# Fitting a helical minibinder to a SET domain methyltransferase

A surface that mixes charged, polar and oily groups is a demanding partner. A binder must cover the hydrocarbon while replacing the hydrogen bonds to water that it takes from the polar groups. Here a 65-residue, two-helix minibinder faced such a surface on a SET domain-containing protein-lysine N-methyltransferase from the Parcubacteria group. All structures and outcomes were computed, and none was confirmed by experiment.

Target sequence: MKSFVYKNVRRKKGLAGDGLFAINDIRAGELVVDFSTGPGTYLPTPEADVLYEEGNDYMLQVDDDLFFAAADKHELEDADFINHSCEPNCGVRGSLQIVAMCDIKTGEEITFDYAMSESSDFQMQCRCGARTCRSIITGNDWKSPILQKRYSGYFSDYLQKKMVKDPRAS

Starting binder: MSLEEQALREYRDMAEAFAKGFEYLVREYAAAGDREAFREFLEDFPKDFPKALRRLVRKYRRKAQ

The two are predicted to dock like this:
């Protein structure tokens, strides 16, 4: 089993660790990563929390209490190295697909905003360097009206349902 | 760098990130004009710092063993 990574994308070593980078131009709308074809497993939040405490933060939230996680941080795929940015060029489609939100030029890093999928008890320092960097990334970020407008249509399905069902509860 | 110096630096970095994040997000909410969303943010944002601190403490407790 192997997660999909688009042919114009490669894992490269960066200053802050590995990331995914465009090695040729990518058009808006292209599927860039798909985790559903890969070796990840679905874990409820308590089990995902155990992995996180043990240093495995290679997981993607897919529902209020459910994560899709790499079971072994020592057997990671290239897809697992996609990074967060507060000014991303990709968004979430469905629960496990990453798609280009805009045209991406050769040399750009492939990124998405963790706000597009994360709603859990989560806190991460961010130094992405973007002008709009919010410095601390949390599981409440998806509730931001600015981000909801900016990333309209690019949130994980479960978050989009939460926004429609109870917009004032965000 | 010593373990103690690493812990102190990480704490300072975390505190700075929260201060910068609060300032940025308050300005975003002010620009958006959504008073209800701002009130909810004020209730949620302060809860994150103690959780991040607990995680930092557990990390350095493990490193100190």
């Amino acid at each position: 089993m192997k997660s999909f990574v688009y042919k114009n994308v490669r894992r490269k070593k960066g200053l802050a660790g590995d990331g995914l980078f465009a090695i040729n131009d990518i058009r808006a709308g292209e599927l860039v990563v798909d985790f559903s074809t890969g070796p990840g497993t679905y874990l409820p939040t308590p089990e995902a929390d155990v992995l996180y405490e043990e240093g495995n933060d290679y997981m993607l939230q897919v529902d209020d209490d459910l994560f899709f996680a790499a079971a072994d941080k020592h057997e990671l795929e290239d897809a697992d190295f996609i990074n967060h940015s507060c000014e991303p060029n990709c968004g979430v489609r469905g629960s496990l697909q990453i798609v280009a939100m805009c045209d991406i030029k050769t040399g750009e890093e492939i990124t998405f905003d963790y706000a597009m999928s994360e709603s859990s008890d989560f806190q991460m320092q961010c130094r992405c360097g973007a002008r709009t960097c919010r410095s601390i990334i949390t599981g409440n970020d998806w509730k931001s009206p600015i981000l909801q407008k900016r990333y309209s249509g690019y949130f994980s399905d479960y978050l989009q349902k939460k926004m429609v069902k109870d917009p004032r509860a965000s | 760098m010593s373990l103690e110096e690493q812990a102190l630096r990480e704490y300072r970095d975390m505190a700075e990130a929260f201060a910068k994040g609060f300032e940025y997000l308050v300005r975003e909410y002010a620009a958006a004009g959504d008073r209800e969303a701002f009130r909810e943010f004020l209730e949620d944002f302060p809860k994150d710092f103690p959780k991040a601190l607990r995680r930092l403490v557990r990390k350095y407790r493990r490193k100190a063993q």

A script chose the substitutions, all in the binder, and each trial was built on and compared with the best design so far.

## Trial 1: A17F, L25Q, E28D and K51S

In the first helix, Ala17 rested against target Gln125, Leu25 grazed target Arg134, and Glu28 touched target Ile146 while forming a salt bridge with Arg150. In the second, Lys51 paired with target Asp121.

The predicted verdict was improved binding, and all four substitutions were carried forward. Phe17 lay against target Gln125, Arg127 and Ile136, and its backbone hydrogen-bonded to Ser135. Gln25 settled against target Arg134, Asp28 kept Ile146 but lost the salt bridge, and Ser51 hydrogen-bonded to Asp121. Nearby, binder Tyr24 moved from target Thr132 to Ser135, and binder Phe45 left Ile136. The broad new ring may have covered surface beyond alanine's reach, although its contribution was not isolated.

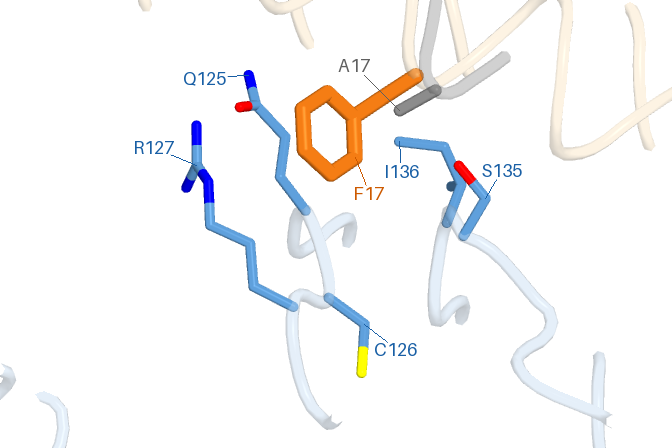
A17F is shown with the old side chain in gray, the new one in orange, and target residues including Gln125, Arg127, Ser135 and Ile136 in blue. Throughout, dashed lines are the polar contacts of just the one model drawn; the text counts only contacts that most of the models share.

## Trial 2: Q25N, D48R, S51E and A52N

Binder Gln25 touched target Arg134. Along the second helix, Asp48 hydrogen-bonded to target Gln123 and lay against Thr138, close to the like charge of Asp121. Ser51 bonded to that target aspartate, and Ala52 touched Gln123.

These substitutions left a much weaker predicted binder, with no reliable placement on the target, and were discarded. Glu51 may have been repelled by target Asp121, and the long Arg48 may have disrupted the bonding to Gln123.

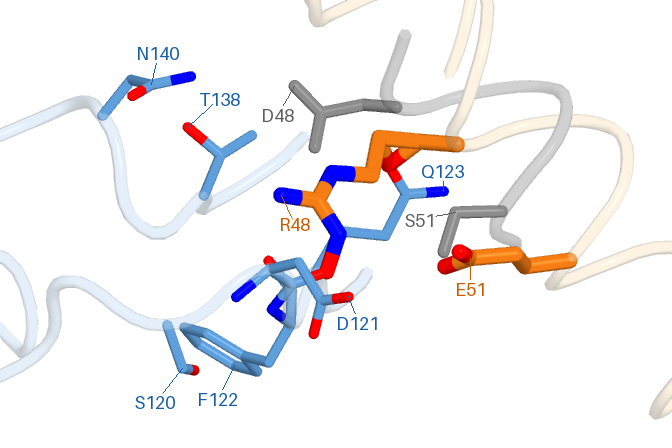
D48R and S51E are shown near target Asp121, Gln123, Thr138 and Asn140.

## Trial 3: F17L, F18Y and E36D

Binder Phe17 and Phe18 shared target Ile136, the former also covering Gln125 and Arg127 and the latter Gln123. In the second helix, Glu36 touched target Arg168.

The variant fell far short of the best design so far in predicted binding. Its position was uncertain, and it was dropped. Leucine lacks a flat aromatic face, and tyrosine adds a hydroxyl that is costly to bury without a partner, so either could have spoiled the packing.

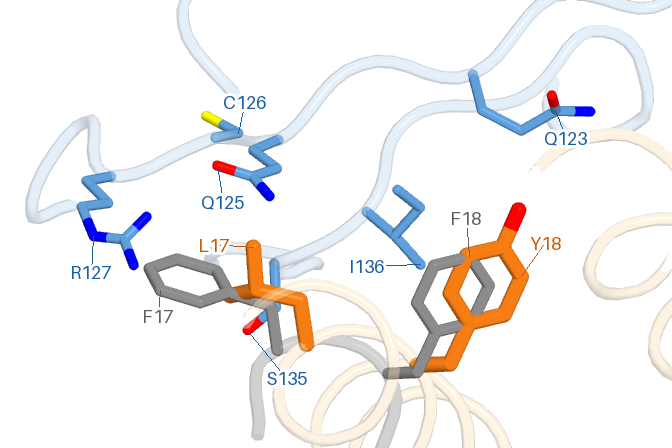
F17L and F18Y are shown beside target Gln123, Gln125, Arg127 and Ile136.

## Trial 4: Q25E, R55K and R58K

Binder Gln25 lay against target Arg134. Late in the second helix, Arg55 and Arg58 both formed salt bridges with target Glu53, and Arg55 also hydrogen-bonded to Gln123 and the Asp121 backbone.

The computed verdict was greatly reduced binding, without a dependable complex, and the set was rejected. Lysine preserves charge but lacks the planar guanidinium group that lets arginine bridge several acceptors. That may have mattered, though Glu25 could also have contributed.

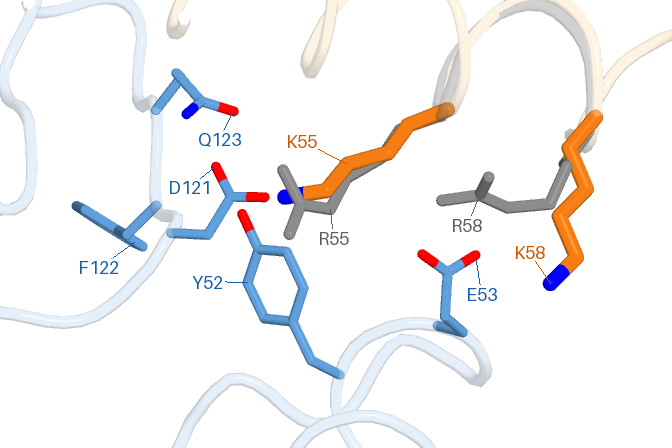
R55K and R58K, overlaid on the earlier design's pose, are shown near target Glu53, Asp121 and Gln123.

## Trial 5: F17V, Y24F, E40R and D44E

Binder Phe17 covered target Gln125, Arg127 and Ile136, and Tyr24 touched Ser135. In the second helix, Glu40 paired with target Lys143 and Arg168, while Asp44 paired with Lys143 and touched Asn140.

The changes left a far weaker binder in the model, with no clear docking position, and were abandoned. Valine probably covered too little surface, while Arg40 would have brought positive charge toward two positive target residues.

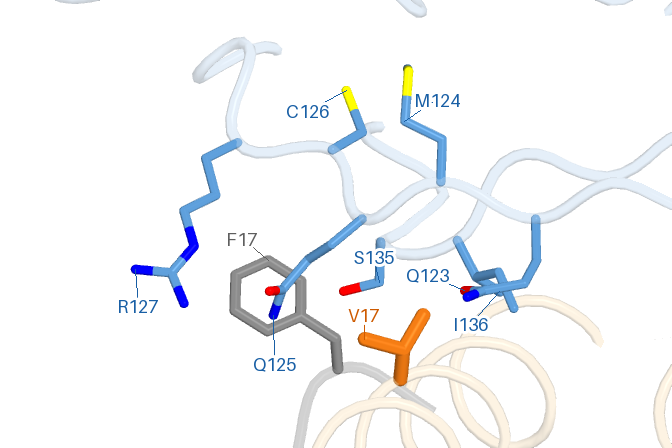
F17V is shown among target Gln125, Arg127, Ser135 and Ile136.

## Trial 6: E40Y

This substitution acted alone on binder Glu40, the salt-bridge partner of target Lys143 and Arg168.

The binder bearing E40Y was predicted to underperform the best design so far, so glutamate stayed. Tyr40 rested against target Pro145 and Arg168 but could form no salt bridges, and the distant pairing of binder Arg55 with target Glu53 also disappeared. Aromatic packing apparently did not make up for the lost charge attraction.

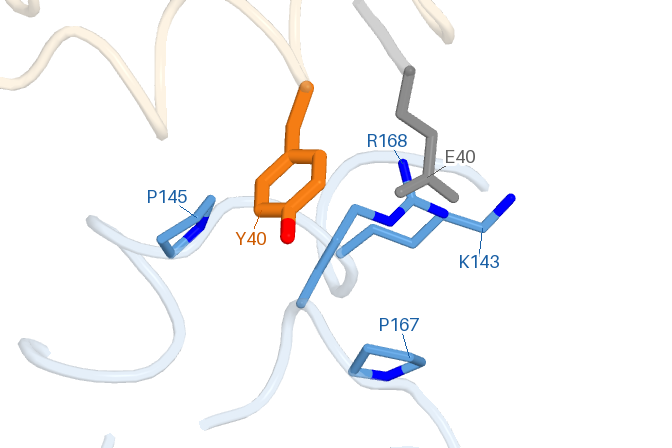
E40Y is shown beside target Lys143, Pro145 and Arg168.

## Trial 7: Y29I, E40R and S51T

Binder Tyr29, late in the first helix, lay against target Pro145. Glu40 paired with target Lys143 and Arg168, and Ser51 bonded to Asp121.

The prediction was sharply reduced binding with an unresolved placement, and nothing was kept. Charge reversal at position 40 was again a suspect. Isoleucine also removed an aromatic ring, a type of group that often stacks well against proline.

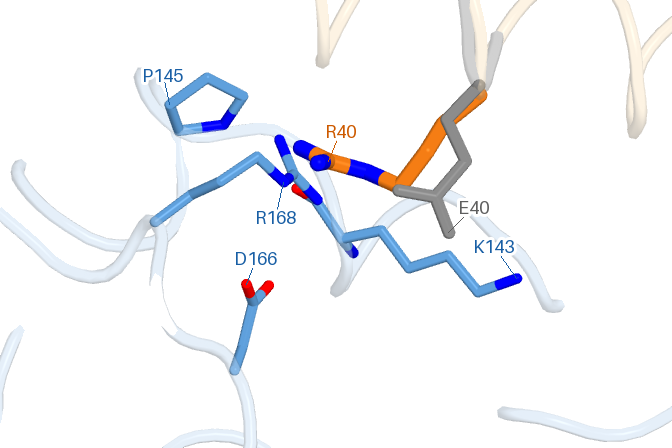
E40R, superimposed on the earlier design's pose, is shown near target Lys143, Pro145 and Arg168.

## Trial 8: K20L, E40D, D44S and R58I

Binder Lys20, in the first helix, only brushed target Ser135. Glu40 and Asp44 shared target Lys143, and Arg58 paired with Glu53.

This set left the binder much weaker by prediction and was discarded. No trustworthy complex emerged. Ser44 and Ile58 each removed a charge used in a salt bridge, and Asp40, though still acidic, may have been too short to replace glutamate.

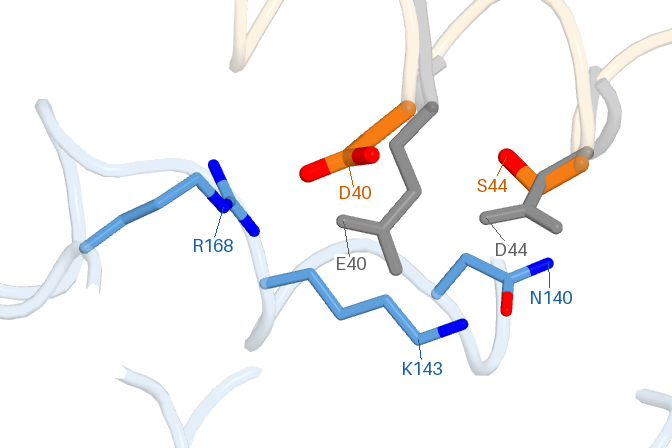
E40D and D44S, laid over the earlier design's pose, are shown with target Asn140, Lys143 and Arg168.

## Trial 9: Y29E, E36H and D44E

Binder Tyr29 touched target Pro145, Glu36 touched Arg168, and Asp44 sat against Asn140 while pairing with Lys143.

In the model, the variant performed far below the best design so far and could not be placed securely, so it was dropped. A carboxylate was probably a poor cover for the nonpolar proline ring, and the extra methylene of Glu44 may have misplaced its charge.

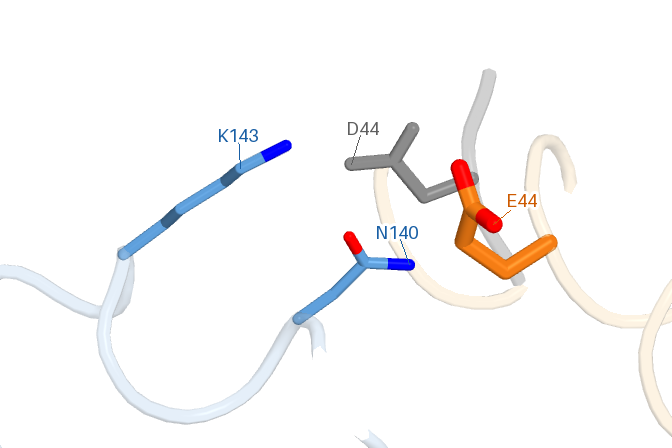
D44E is shown next to target Asn140 and Lys143.

## Trial 10: A15V, A31E and E36A

In the first helix, neither Ala15 nor Ala31 had a lasting contact with the target. Binder Glu36 lay against target Arg168.

The modelled verdict was improved binding, and all three substitutions were carried forward. Glu31 reached target Ile146, possibly through the hydrocarbon part of its side chain, while Val15 and Ala36 made no consistent contact. Alanine may also have steadied the second helix, but the contacts did not reveal which change mattered.

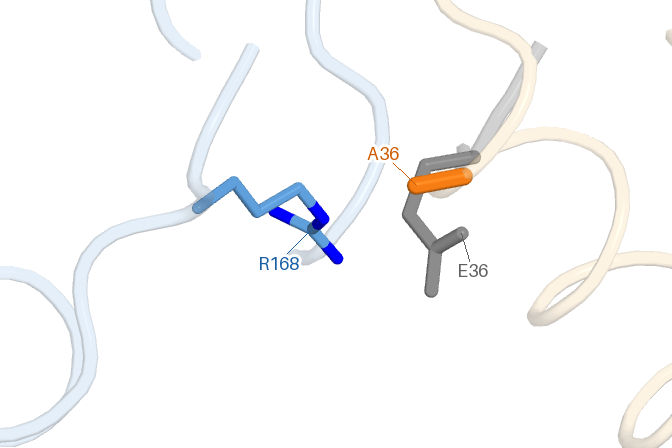
E36A is shown with target Arg168.

## Trial 11: D34A, A37Q and D48T

Asp34, in the binder's connecting loop, and Ala37, just beyond it, both touched target Pro145. Asp48 bonded to target Gln123 and lay against Thr138.

The substitutions gave a much weaker predicted binder of uncertain orientation and were rejected. Glutamine may have crowded the proline. Threonine removed a like charge near target Asp121, but perhaps could not reproduce aspartate's hydrogen bonding.

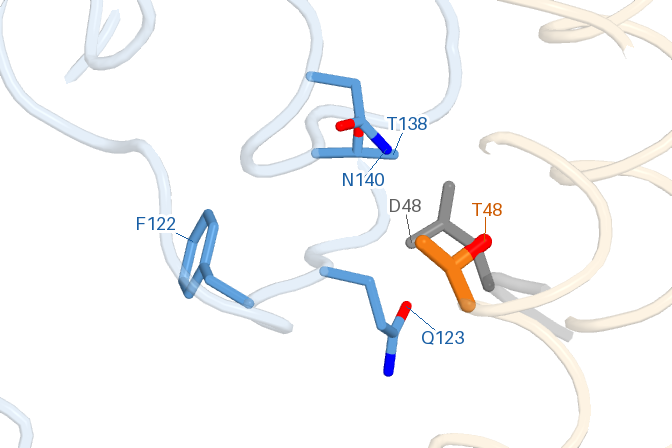
D48T is shown near target Gln123, Thr138 and Asn140.

## Trial 12: F18R, E40M and D44A

Binder Phe18 rested on target Gln123 and Ile136, while Glu40 and Asp44 both formed salt bridges with Lys143.

The variant was predicted to trail the best design so far by a wide margin. It had no well-defined binding position and was set aside. Target Lys143 lost both acidic partners, and Arg18 would have placed a charge by the oily Ile136, either of which could explain the result.

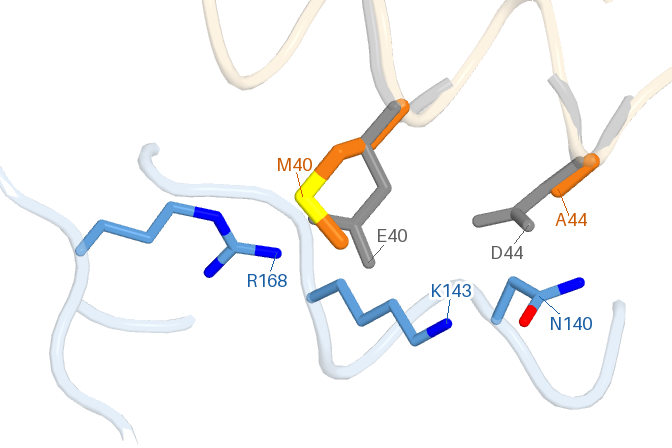
E40M and D44A, overlaid on the earlier design's pose, are shown with target Asn140, Lys143 and Arg168.

## Trial 13: E10N, F18I, Q25A and D48M

Binder Glu10, early in the first helix, skimmed target Gln125, and Gln25 touched Arg134. Phe18 and Asp48 both met target Gln123, the former also touching Ile136 and the latter Thr138.

The computed verdict was a large loss of binding, with no credible complex, and the set was discarded. Methionine could not match a carboxylate as a hydrogen-bond acceptor, and Ile18 and Ala25 probably covered less surface than their predecessors.

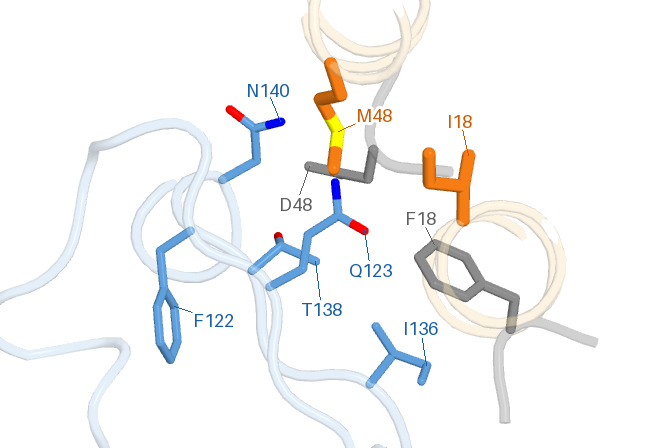
D48M and F18I are shown near target Gln123, Ile136, Thr138 and Asn140.

## Trial 14: P50V

Binder Pro50 lay within the second helix and had no persistent contact with the target.

P50V left the binder stronger in the prediction and was carried forward. Val50 also stayed clear of the target, but binder Asp48 gained a hydrogen bond to target Asn140 and binder Tyr24 came to rest on Arg134. Binder Asp13 lost its salt bridge with target Arg127. Proline lacks the backbone NH needed for helical hydrogen bonding, so replacing it may have made the helix more regular and positioned its neighbors better.

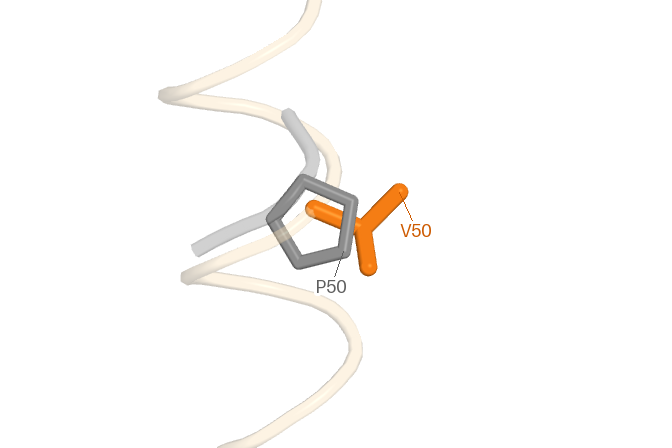
P50V is shown with no target residue close enough to be drawn.

## Trial 15: K20N, D34V, A52L and R58Y

Binder Lys20 grazed target Ser135, Asp34 touched Pro145, Ala52 sat against Gln123, and Arg58 paired with Glu53.

Predicted binding fell far below that of the best design so far. The model settled on no convincing arrangement, and the variant was dropped. Leu52 may have been too bulky beside target Gln123, while Tyr58 could not keep the salt bridge.

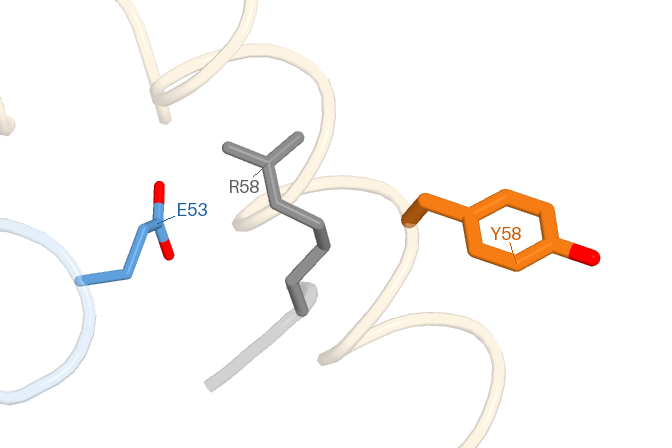
R58Y, superimposed on the earlier design's pose, is shown with target Glu53.

## Trial 16: M14L

Binder Met14, in the first helix, made only glancing contact with target Gln125.

The predicted verdict was essentially unchanged binding, and methionine was retained. Leu14 touched the same glutamine just as lightly, suggesting that this peripheral position accepted either hydrophobic side chain.

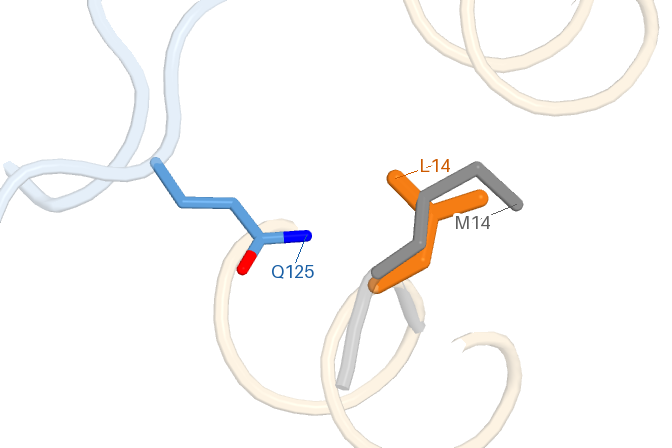
M14L is shown beside target Gln125.

## Trial 17: E31Q, A36Q, D44S and R55I

Binder Glu31 touched target Ile146, Ala36 had no regular partner, and Asp44 met target Asn140 and Lys143. Arg55 lay against target Tyr52, formed salt bridges with Glu53 and Asp121, and hydrogen-bonded to Gln123.

The changes left a far weaker modelled binder with no assured position, and were rejected. Isoleucine could supply none of Arg55's polar interactions, and Ser44 gave up a salt bridge. These were likelier causes than the two glutamines, though none was tested alone.

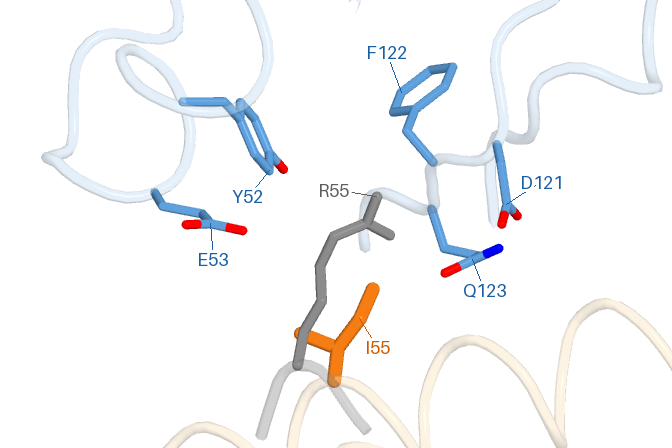
R55I is shown near target Tyr52, Glu53, Asp121 and Gln123.

## The resulting design

The best design overall came from trial 14 and carried A15V, A17F, L25Q, E28D, A31E, E36A, P50V and K51S. It was predicted to bind far better than the starting design, with a confidently modelled interface.

Final binder: MSLEEQALREYRDMVEFFAKGFEYQVRDYAEAGDRAAFREFLEDFPKDFVSALRRLVRKYRRKAQ

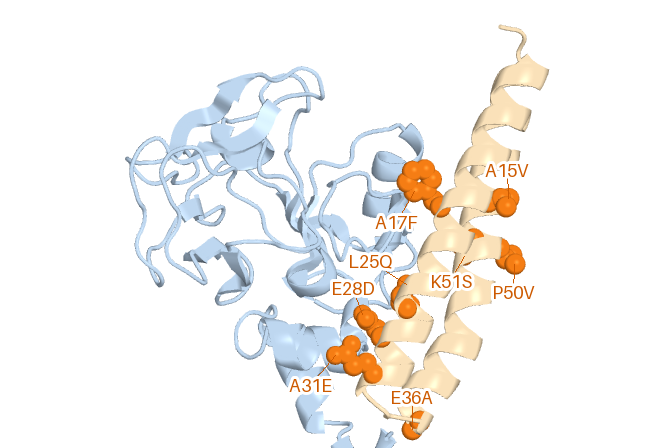
The final complex is shown with the target in pale blue, the binder in pale orange, and side chains that differ from the start as orange spheres.

## What the predictions favor at this site

On the binder's first helix, the predictions favor phenylalanines at 17 and 18, covering target Ile136 and the neighboring Gln123, Gln125 and Arg127, with Tyr24 against Arg134. Around the turn, binder Asp28, Tyr29, Glu31, Ala32, Asp34 and Ala37 enclose target Pro145 and Ile146.

On the second helix, they favor matched charges and hydrogen bonds. Binder Glu40 and Asp44 pair with target Lys143, and Asp48 bonds to Gln123, Thr138 and Asn140 despite the nearby Asp121. Small binder residues at 51 and 52 fit against target Asp121 and Gln123, while Arg55 and Arg58 meet Glu53, with Arg55 also reaching Asp121 and Gln123.

The predictions argue against proline at binder position 50 and against trading the acid at 40 for an aromatic ring, both of which were tested singly. More tentatively, because these changes came in groups, they discourage replacing the phenylalanines, enlarging residues 37 and 52, or altering the charge or shape of residues 40, 44, 48, 55 and 58.